A lone tryptophan, the only residue of the site on a strand, sat beside a helical face of mixed greasy and polar side chains. The target was a plasmid stabilization protein from an unclassified Bacteroidota, and the binder was a nanobody.

Target sequence: MEIVWSERASQNLHHIYEYIAHDSVYYAERFVSKMVVSIEKQLISFPHTGRFVPELTHTPYHFLKEVIFGNYRILYNPDNLPHKITIIAVVHAKQKIQKLPIEDWVIE

Starting nanobody: EVQLVESGGGLVQAGGSLRLFCAASGFIFMVHDMAWLRQAPGKRREWVALIKPDGSTEYADSVKDRFTISRDNAKNTVSLQMNSLKPEDTAIYFCARKVLNKYDLWGQGTQVTVSS

Modelled complex:
């Protein structure tokens, strides 16, 4: 089982890193490292542990799941390809998922 | 340990091609802007190319259309494909990480020599 981070998710993490790094590069490194390690460990062991994203229930993207780390929602596709889990996006819990361009993120 | 290690340098004739590699370890590679810089003898270090986490790229005018930067987040590598090499491309090439508009981590460099 392999975790694949989409270009969008990688860019989401970059922005989170730089937001924290303005105050402390040390904390930015620790926070992002903990998030990535935690998400990968959890999803490799339990690919379907996340919940379906409630905001996407009545959309073509109802198959996406999420797990939580701190104040962030990690949207992922547990069944993108055999033996692969794709992280689609990392978004702050206060963001309104239904207002985001999800269709642009689910491009494989 | 946190490090960047360049490889793939060497001697090549003008008009030839060379591919440089940079292996990253000890940090979460995929979240960072990565760059190649170079330093010719007696000159200041200059920026060559940049690649962002989303795969978007930027190039110095002097190498545009000849060089291609790419990254492999699964292997934690950055590469630089250099085509149509010129003697003025002779330099030590460095891989670097860019954070908040500063290069905060550097490799040891790899020598590229282009003979006429």
């Amino acid at each position: 089982m392999e975790i694949v981070w989409s270009e969008r998710a990688s860019q989401n993490l970059h922005h989170i890193y730089e937001y924290i790094a303005h105050d402390s590069v040390y904390y930015a490194e620790r926070f992002v490292s903990k998030m990535v390690v935690s998400i990968e460990k959890q999803l490799i062991s339990f690919p379907h542990t996340g919940r379906f994203v409630p905001e996407l229930t009545h959309t073509p993207y109802h198959f996406l799941k999420e797990v939580i780390f701190g104040n962030y929602r990690i949207l992922y596709n547990p069944d993108n390809l055999p033996h692969k889990i794709t992280i689609i996006a990392v978004v702050h819990a206060k963001q309104k998922i239904q207002k985001l361009p999800i269709e642009d993120w689910v491009i494989e | 340990e946190v490090q960047l290690v360049e490889s793939g340098g060497g001697l090549v004739q003008a008009g030839g091609s060379l591919r440089l590699f940079c292996a990253a370890s000890g940090f979460i590679f995929m979240v960072h802007d990565m760059a190649w810089l170079r330093q010719a003898p007696g000159k200041r270090r200059e920026w060559v190319a940049l690649i962002k986490p989303d795969g978007s790229t930027e190039y110095a005018d002097s190498v545009k259309d000849r060089f291609t930067i790419s990254r492999d987040n699964a292997k934690n590598t950055v590469s630089l494909q250099m085509n149509s090499l010129k003697p003025e491309d002779t330099a030590i090439y460095f891989c670097a990480r860019k954070v908040l508009n500063k290069y905060d981590l550097w490799g040891q460099g790899t020598q590229v020599t282009v003979s006429s």

All structures and binding outcomes here were computed, and none was measured. Numbering runs sequentially along each chain, not by an antibody scheme, and replacements are always in the binder.

At the start, the binder's CDR1 lay across the target's tryptophan, W5, and its L13, H14, Y17, V32, S33 and V36. CDR2 met target S10, Q11 and H14. CDR3 reached target Y17, E18, A21 and H22, and its R97 formed a salt bridge with target E29.

The first variant, P53→Y with D54→N in CDR2, ranked higher and became the running best. The tyrosine covered target S10, Q11 and H14, as the proline had, while N54 gave up the aspartate's backbone hydrogen bond to target Q11. A broad ring with a polar tip may suit that polar patch, though neither replacement was tested alone.

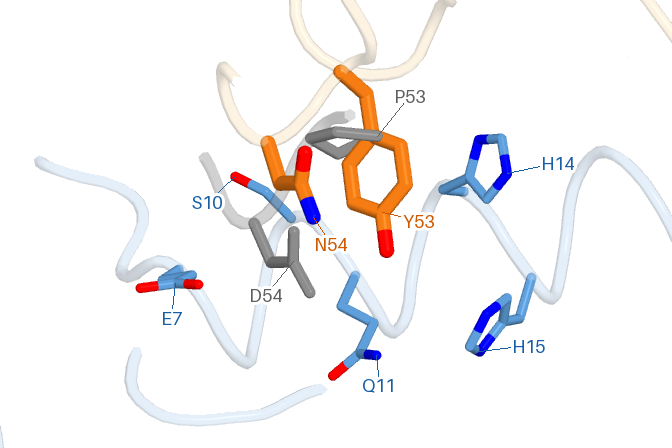
P53→Y and D54→N near target S10, Q11 and H14, with old side chains gray, new ones orange and target residues blue. Only one of the repeated predictions is pictured each time, with dashes for its possible hydrogen bonds; some don't hold up in repeat predictions, and the text doesn't count them.

V31→H with D33→S, both in CDR1, ranked far lower. The valine had rested against target L13 and made a backbone hydrogen bond to target H14, whereas the aspartate only grazed H14. No reliable placement emerged for this variant, so a poor fit of polar histidine beside the leucine was only a guess.

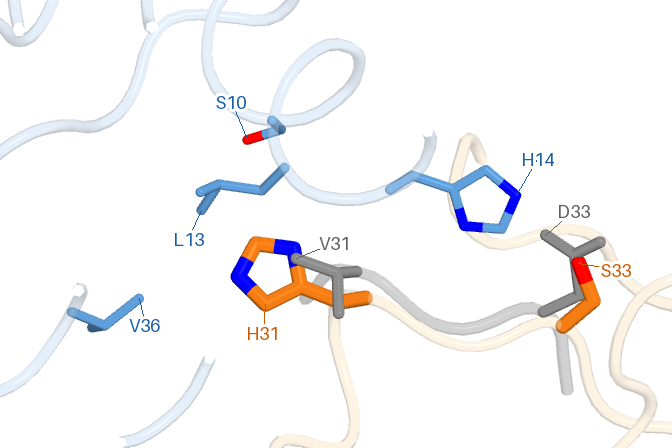
V31→H and D33→S near target S10, L13 and H14.

Pairing H32→Y with Y53→T also gave a much lower rank. Y32 kept the histidine's contact with target Y17 and added a hydrogen bond to target E29. T53, however, reached only target H14, leaving S10 and Q11. Losing the ring's coverage probably outweighed the new bond.

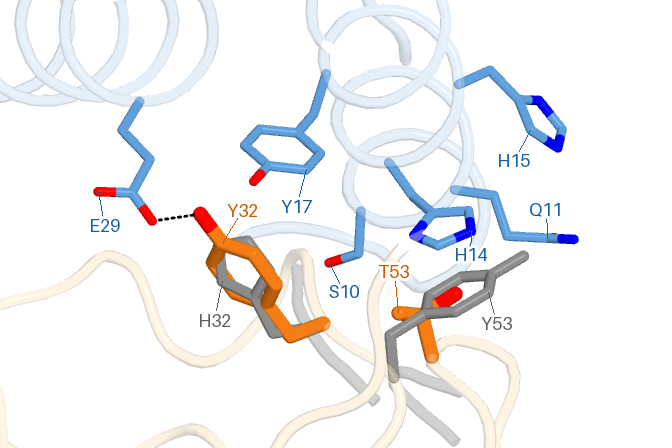
Y53→T and H32→Y near target S10, Q11, H14, Y17 and E29.

D33→P and Y53→V together ranked far below the running best. The complex could not be modelled with confidence, leaving no new contacts to read. Valine may have been too short to span target S10, Q11 and H14, or proline may have distorted CDR1.

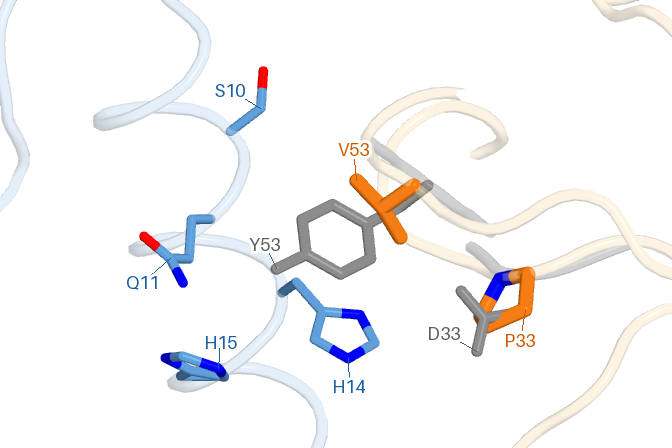
Y53→V and D33→P laid onto the earlier design's pose, near target S10, Q11 and H14.

With F27→E and V31→I, the design ranked higher, and both were carried forward. The phenylalanine had only brushed target E29, whereas the glutamate lay against target V37. I31 retained the contact with target L13 and the backbone bond to H14, and now also pressed against H14 and Y17. Its extra carbon plausibly filled that space better. Binder I28 gained target Y17 and let go of S33.

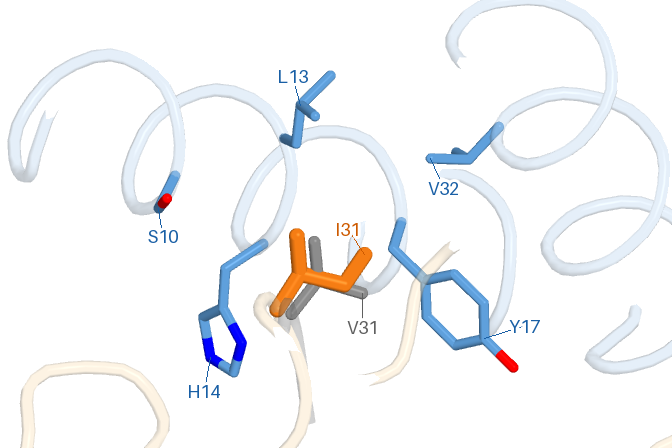
V31→I near target L13, H14 and Y17.

The variant carrying I28→T and I31→S ranked lower. T28 hydrogen-bonded to target E29 and touched S33, but lost the isoleucine's contact with V36. S31 kept the backbone bond to target H14 but no longer reached Y17. Small hydroxyl side chains seemed a poor exchange for hydrocarbon on this greasy stretch.

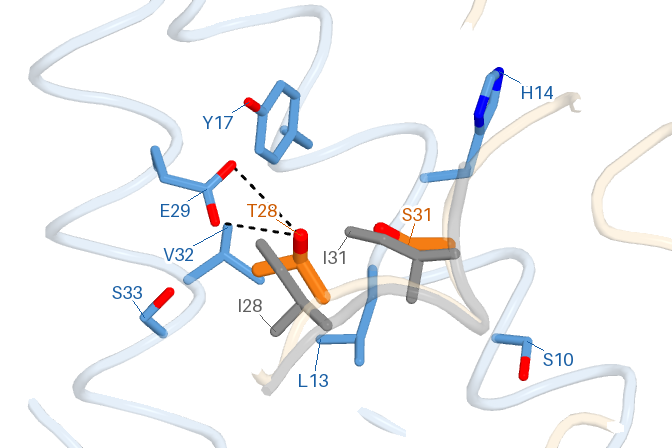
I28→T and I31→S near target L13, H14, Y17, E29 and V32.

A far lower rank followed I28→P with Y53→R. These removed the isoleucine lying across target Y17, E29, V32 and V36, along with the ring over S10, Q11 and H14. The predicted arrangement was too uncertain to show which loss mattered.

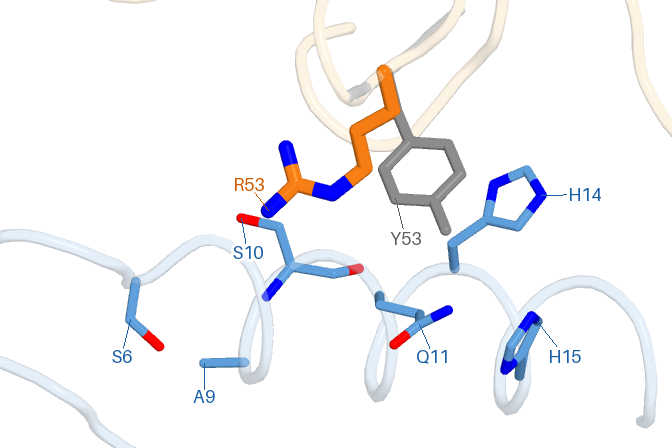
Y53→R laid onto the earlier design's pose, near target S10, Q11 and H14.

I28→Y, combined with L100→K in CDR3, ranked much lower too. Y28 left the isoleucine's hydrophobic seat and only skimmed target E29. K100 made just glancing contact with target E18, A21 and H22, where leucine had sat snugly, and formed no salt bridge with E18. Packing apparently suffered in both loops.

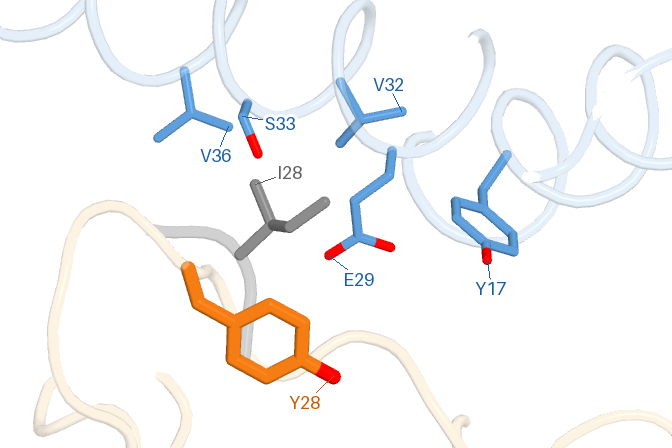
I28→Y near target Y17, E29, V32 and V36.

Next came M30→F with H32→W, which ranked higher and became the running best. F30 kept the methionine's contacts with target W5 and V36 and added S10 and L13, as a broad ring might in a hydrophobic hollow. W32 traded the histidine's contact with target Y17 for packing and a hydrogen bond with E29. Either could have helped. Binder I28 also regained target S33, while binder D33 came close to the like-charged target E18.

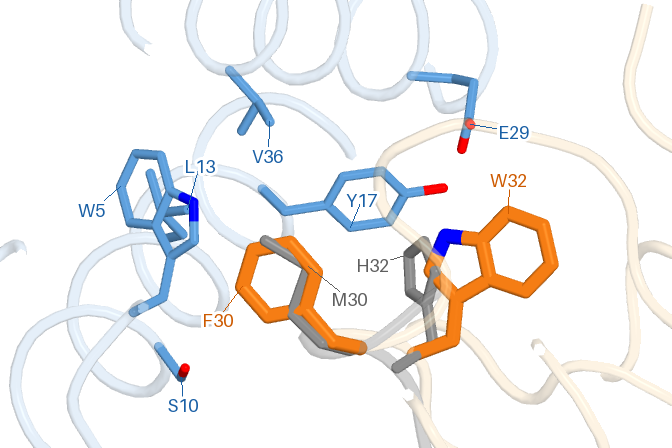
M30→F and H32→W near target W5, S10, L13, Y17, E29 and V36.

E27→R plus I28→P ranked far lower. R27 exchanged contact with target V37 for a salt bridge to E40. P28 still met target V32, S33 and V36 but not Y17 or E29, and binder W32 and R97 lost their hydrogen bonds to those two residues. A peripheral charge pair seemingly could not repay the damage at the centre.

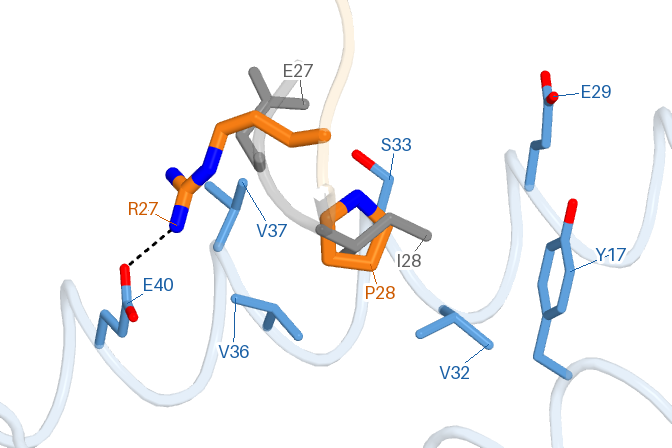
I28→P and E27→R near target Y17, E29, V36, V37 and E40.

When I28→Y was paired with D104→I in CDR3, the rank was again far lower. This time Y28 lay against target Y17, V32 and S33 and hydrogen-bonded to E29, but it missed V36. Binder F30 lost V36 too, and binder W32 came away from E29. Position 104 stayed marginal, near target V25, so the bulky tyrosine was the likelier cause.

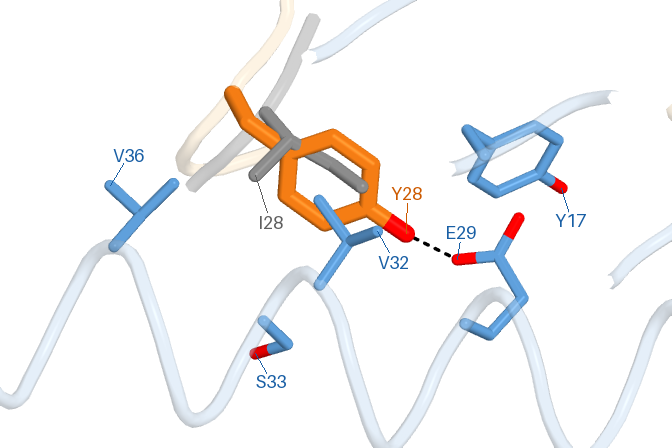
I28→Y near target Y17, E29, V32, S33 and V36.

Y53→R with L100→F ranked well below the running best. The arginine held target Q11 and H14 but lost S10, while F100 met the same target residues as the leucine. Binder I28 and I31 both lost target Y17, and W32 lost its hydrogen bond, suggesting that changes in the other loops could unsettle CDR1.

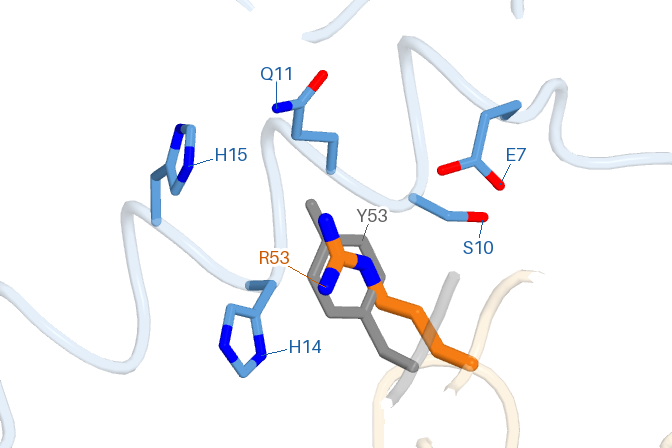
Y53→R near target S10, Q11 and H14.

Trimming CDR1 with F30→L and I31→V produced a lower rank. L30 reached only target W5, giving up S10, L13 and V36, and binder W32 lost its bond to target E29. V31 kept all the isoleucine's partners, which pointed toward the missing ring as the main cost.

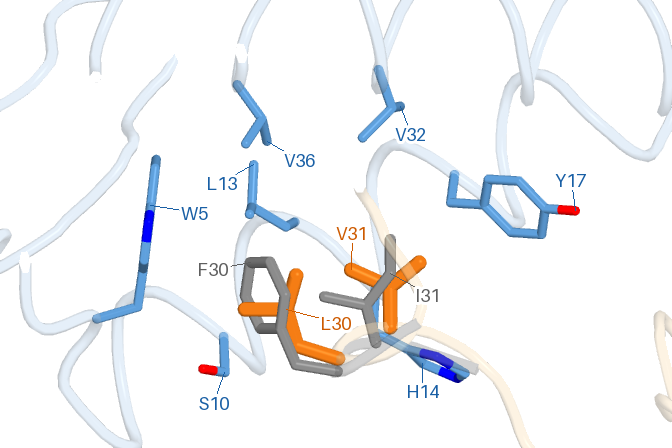
I31→V and F30→L near target W5, S10, L13, Y17 and V36.

For E27→F with Y53→S, the rank was much lower. F27 left target V37 and merely grazed E29, and S53 swapped the ring's broad contact for a hydrogen bond to target S10. The nanobody shifted, pulling its I28 off target Y17, E29 and V32. The tyrosine may have been helping to set the docking angle.

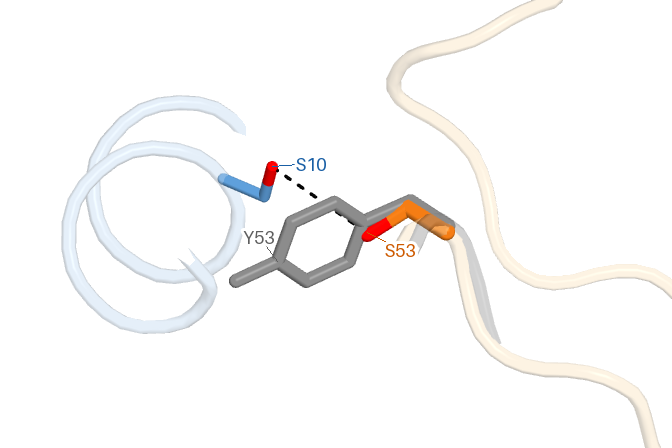
Y53→S near target S10, with the old binder laid onto the new pose.

I31→L alongside Y53→R ranked far lower. R53 made a salt bridge to target E7 and a hydrogen bond to H14, but lacked contact with S10. L31 touched target S10, yet lost Y17 and the backbone bond to H14. Binder F30 and W32 also slipped off target V36 and E29, respectively. The new polar links apparently did not compensate for a poorly seated CDR1.

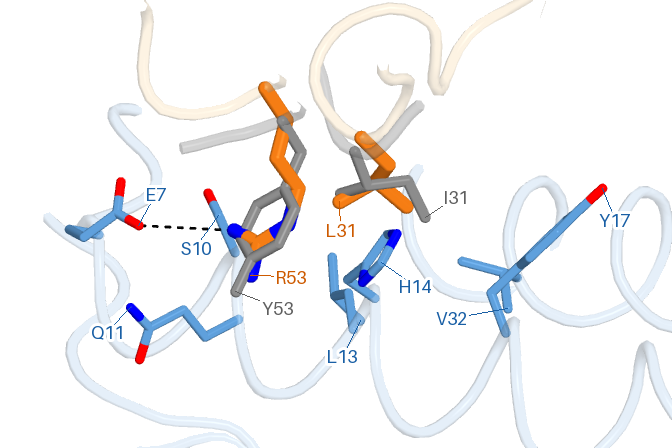
I31→L and Y53→R near target E7, S10, L13, H14 and Y17.

The combination of I28→L and I31→A likewise ranked far lower. L28 preserved the isoleucine's partners, but A31 kept only target H14, losing L13 and Y17. Again binder F30 left target V36 and binder W32 left E29. Alanine probably underfilled the space, although leucine's different branching could have contributed.

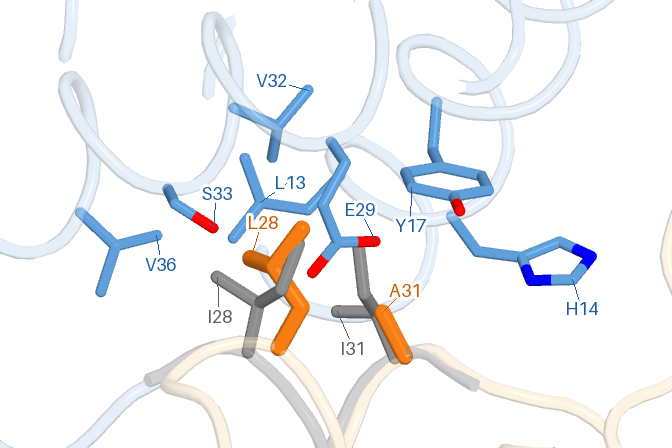
I28→L and I31→A near target L13, H14, Y17, V32 and V36.

L100→I with D104→N ranked about the same, and neither was kept. I100 sat against target E18, A21 and H22 as the leucine had, and N104 remained at the fringe near target V25. This edge appeared to tolerate conservative changes.

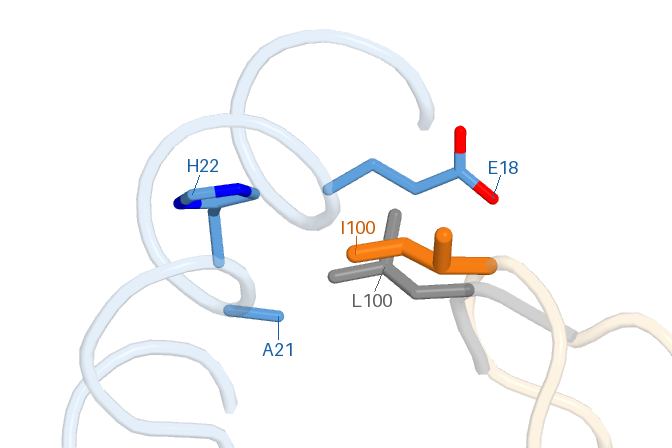
L100→I near target E18, A21 and H22.

I28→S together with L100→F ranked much lower. The serine lost target Y17 and V36 and only brushed E29, V32 and S33, while binder W32 lost its hold on E29. Since F100 retained the leucine's contacts, the vacated space at position 28 was the more visible explanation.

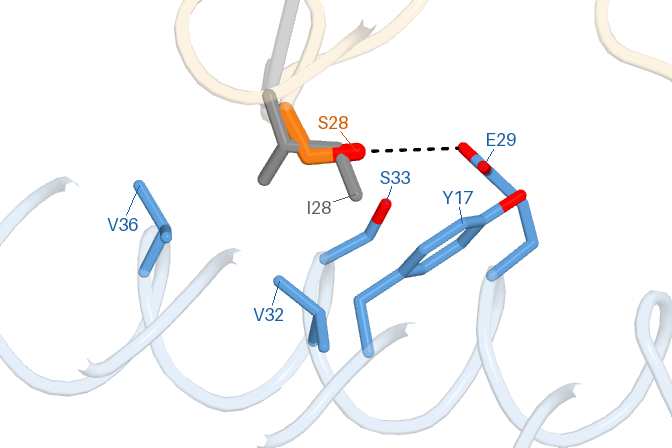
I28→S near target Y17, E29, V32, S33 and V36.

Far lower, too, was the rank of I28→T with V99→F. In CDR3, F99 extended the valine's contact with target Y17 to H14 and E18. T28 lost target Y17 and V36 and hydrogen-bonded to E29, from which binder W32 detached. Wider CDR3 contact did not seem to offset the weaker CDR1 packing.

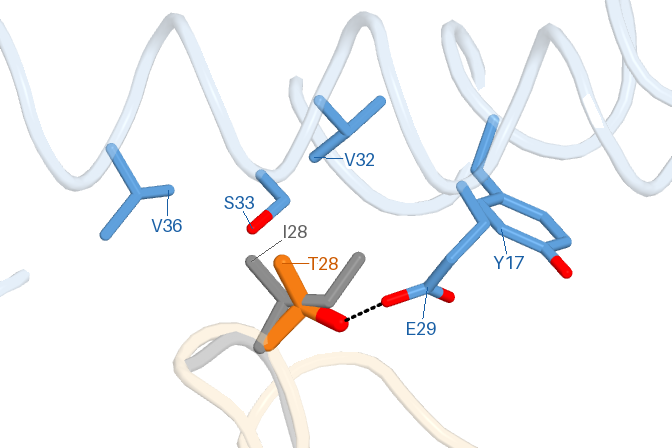
I28→T near target Y17, E29, V32, S33 and V36.

The best design overall carried F27→E, M30→F, V31→I, H32→W, P53→Y and D54→N. It ranked far higher than the start, and its interface was predicted with confidence.

Final nanobody: EVQLVESGGGLVQAGGSLRLFCAASGEIFFIWDMAWLRQAPGKRREWVALIKYNGSTEYADSVKDRFTISRDNAKNTVSLQMNSLKPEDTAIYFCARKVLNKYDLWGQGTQVTVSS

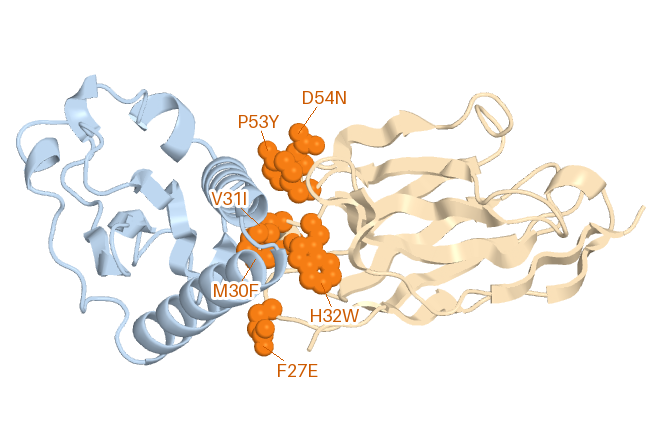
The final complex, with the target pale blue, the binder pale orange and side chains that differ from the start as orange spheres.

For this target, the predictions favored a closely fitted, hydrophobic CDR1. That meant isoleucine at binder position 28 across target Y17, V32 and V36, phenylalanine at 30 against W5 and L13, and isoleucine at 31 against L13, H14 and Y17, with its backbone bond to H14 intact. They also favored tyrosine at 53 over target S10, Q11 and H14, and leucine or isoleucine at 100 by A21 and H22. Target E29 was best served by a hydrogen bond from binder W32, lost in many lower-ranked variants, and a salt bridge from binder R97, which was never varied.

The changes to avoid were small, polar, proline or bulky replacements at 28, very short side chains at 31, and small residues or arginine at 53. Replacements always came in pairs, so these preferences remained inferences, but new salt bridges and hydrogen bonds repeatedly failed to make up for lost packing in the models.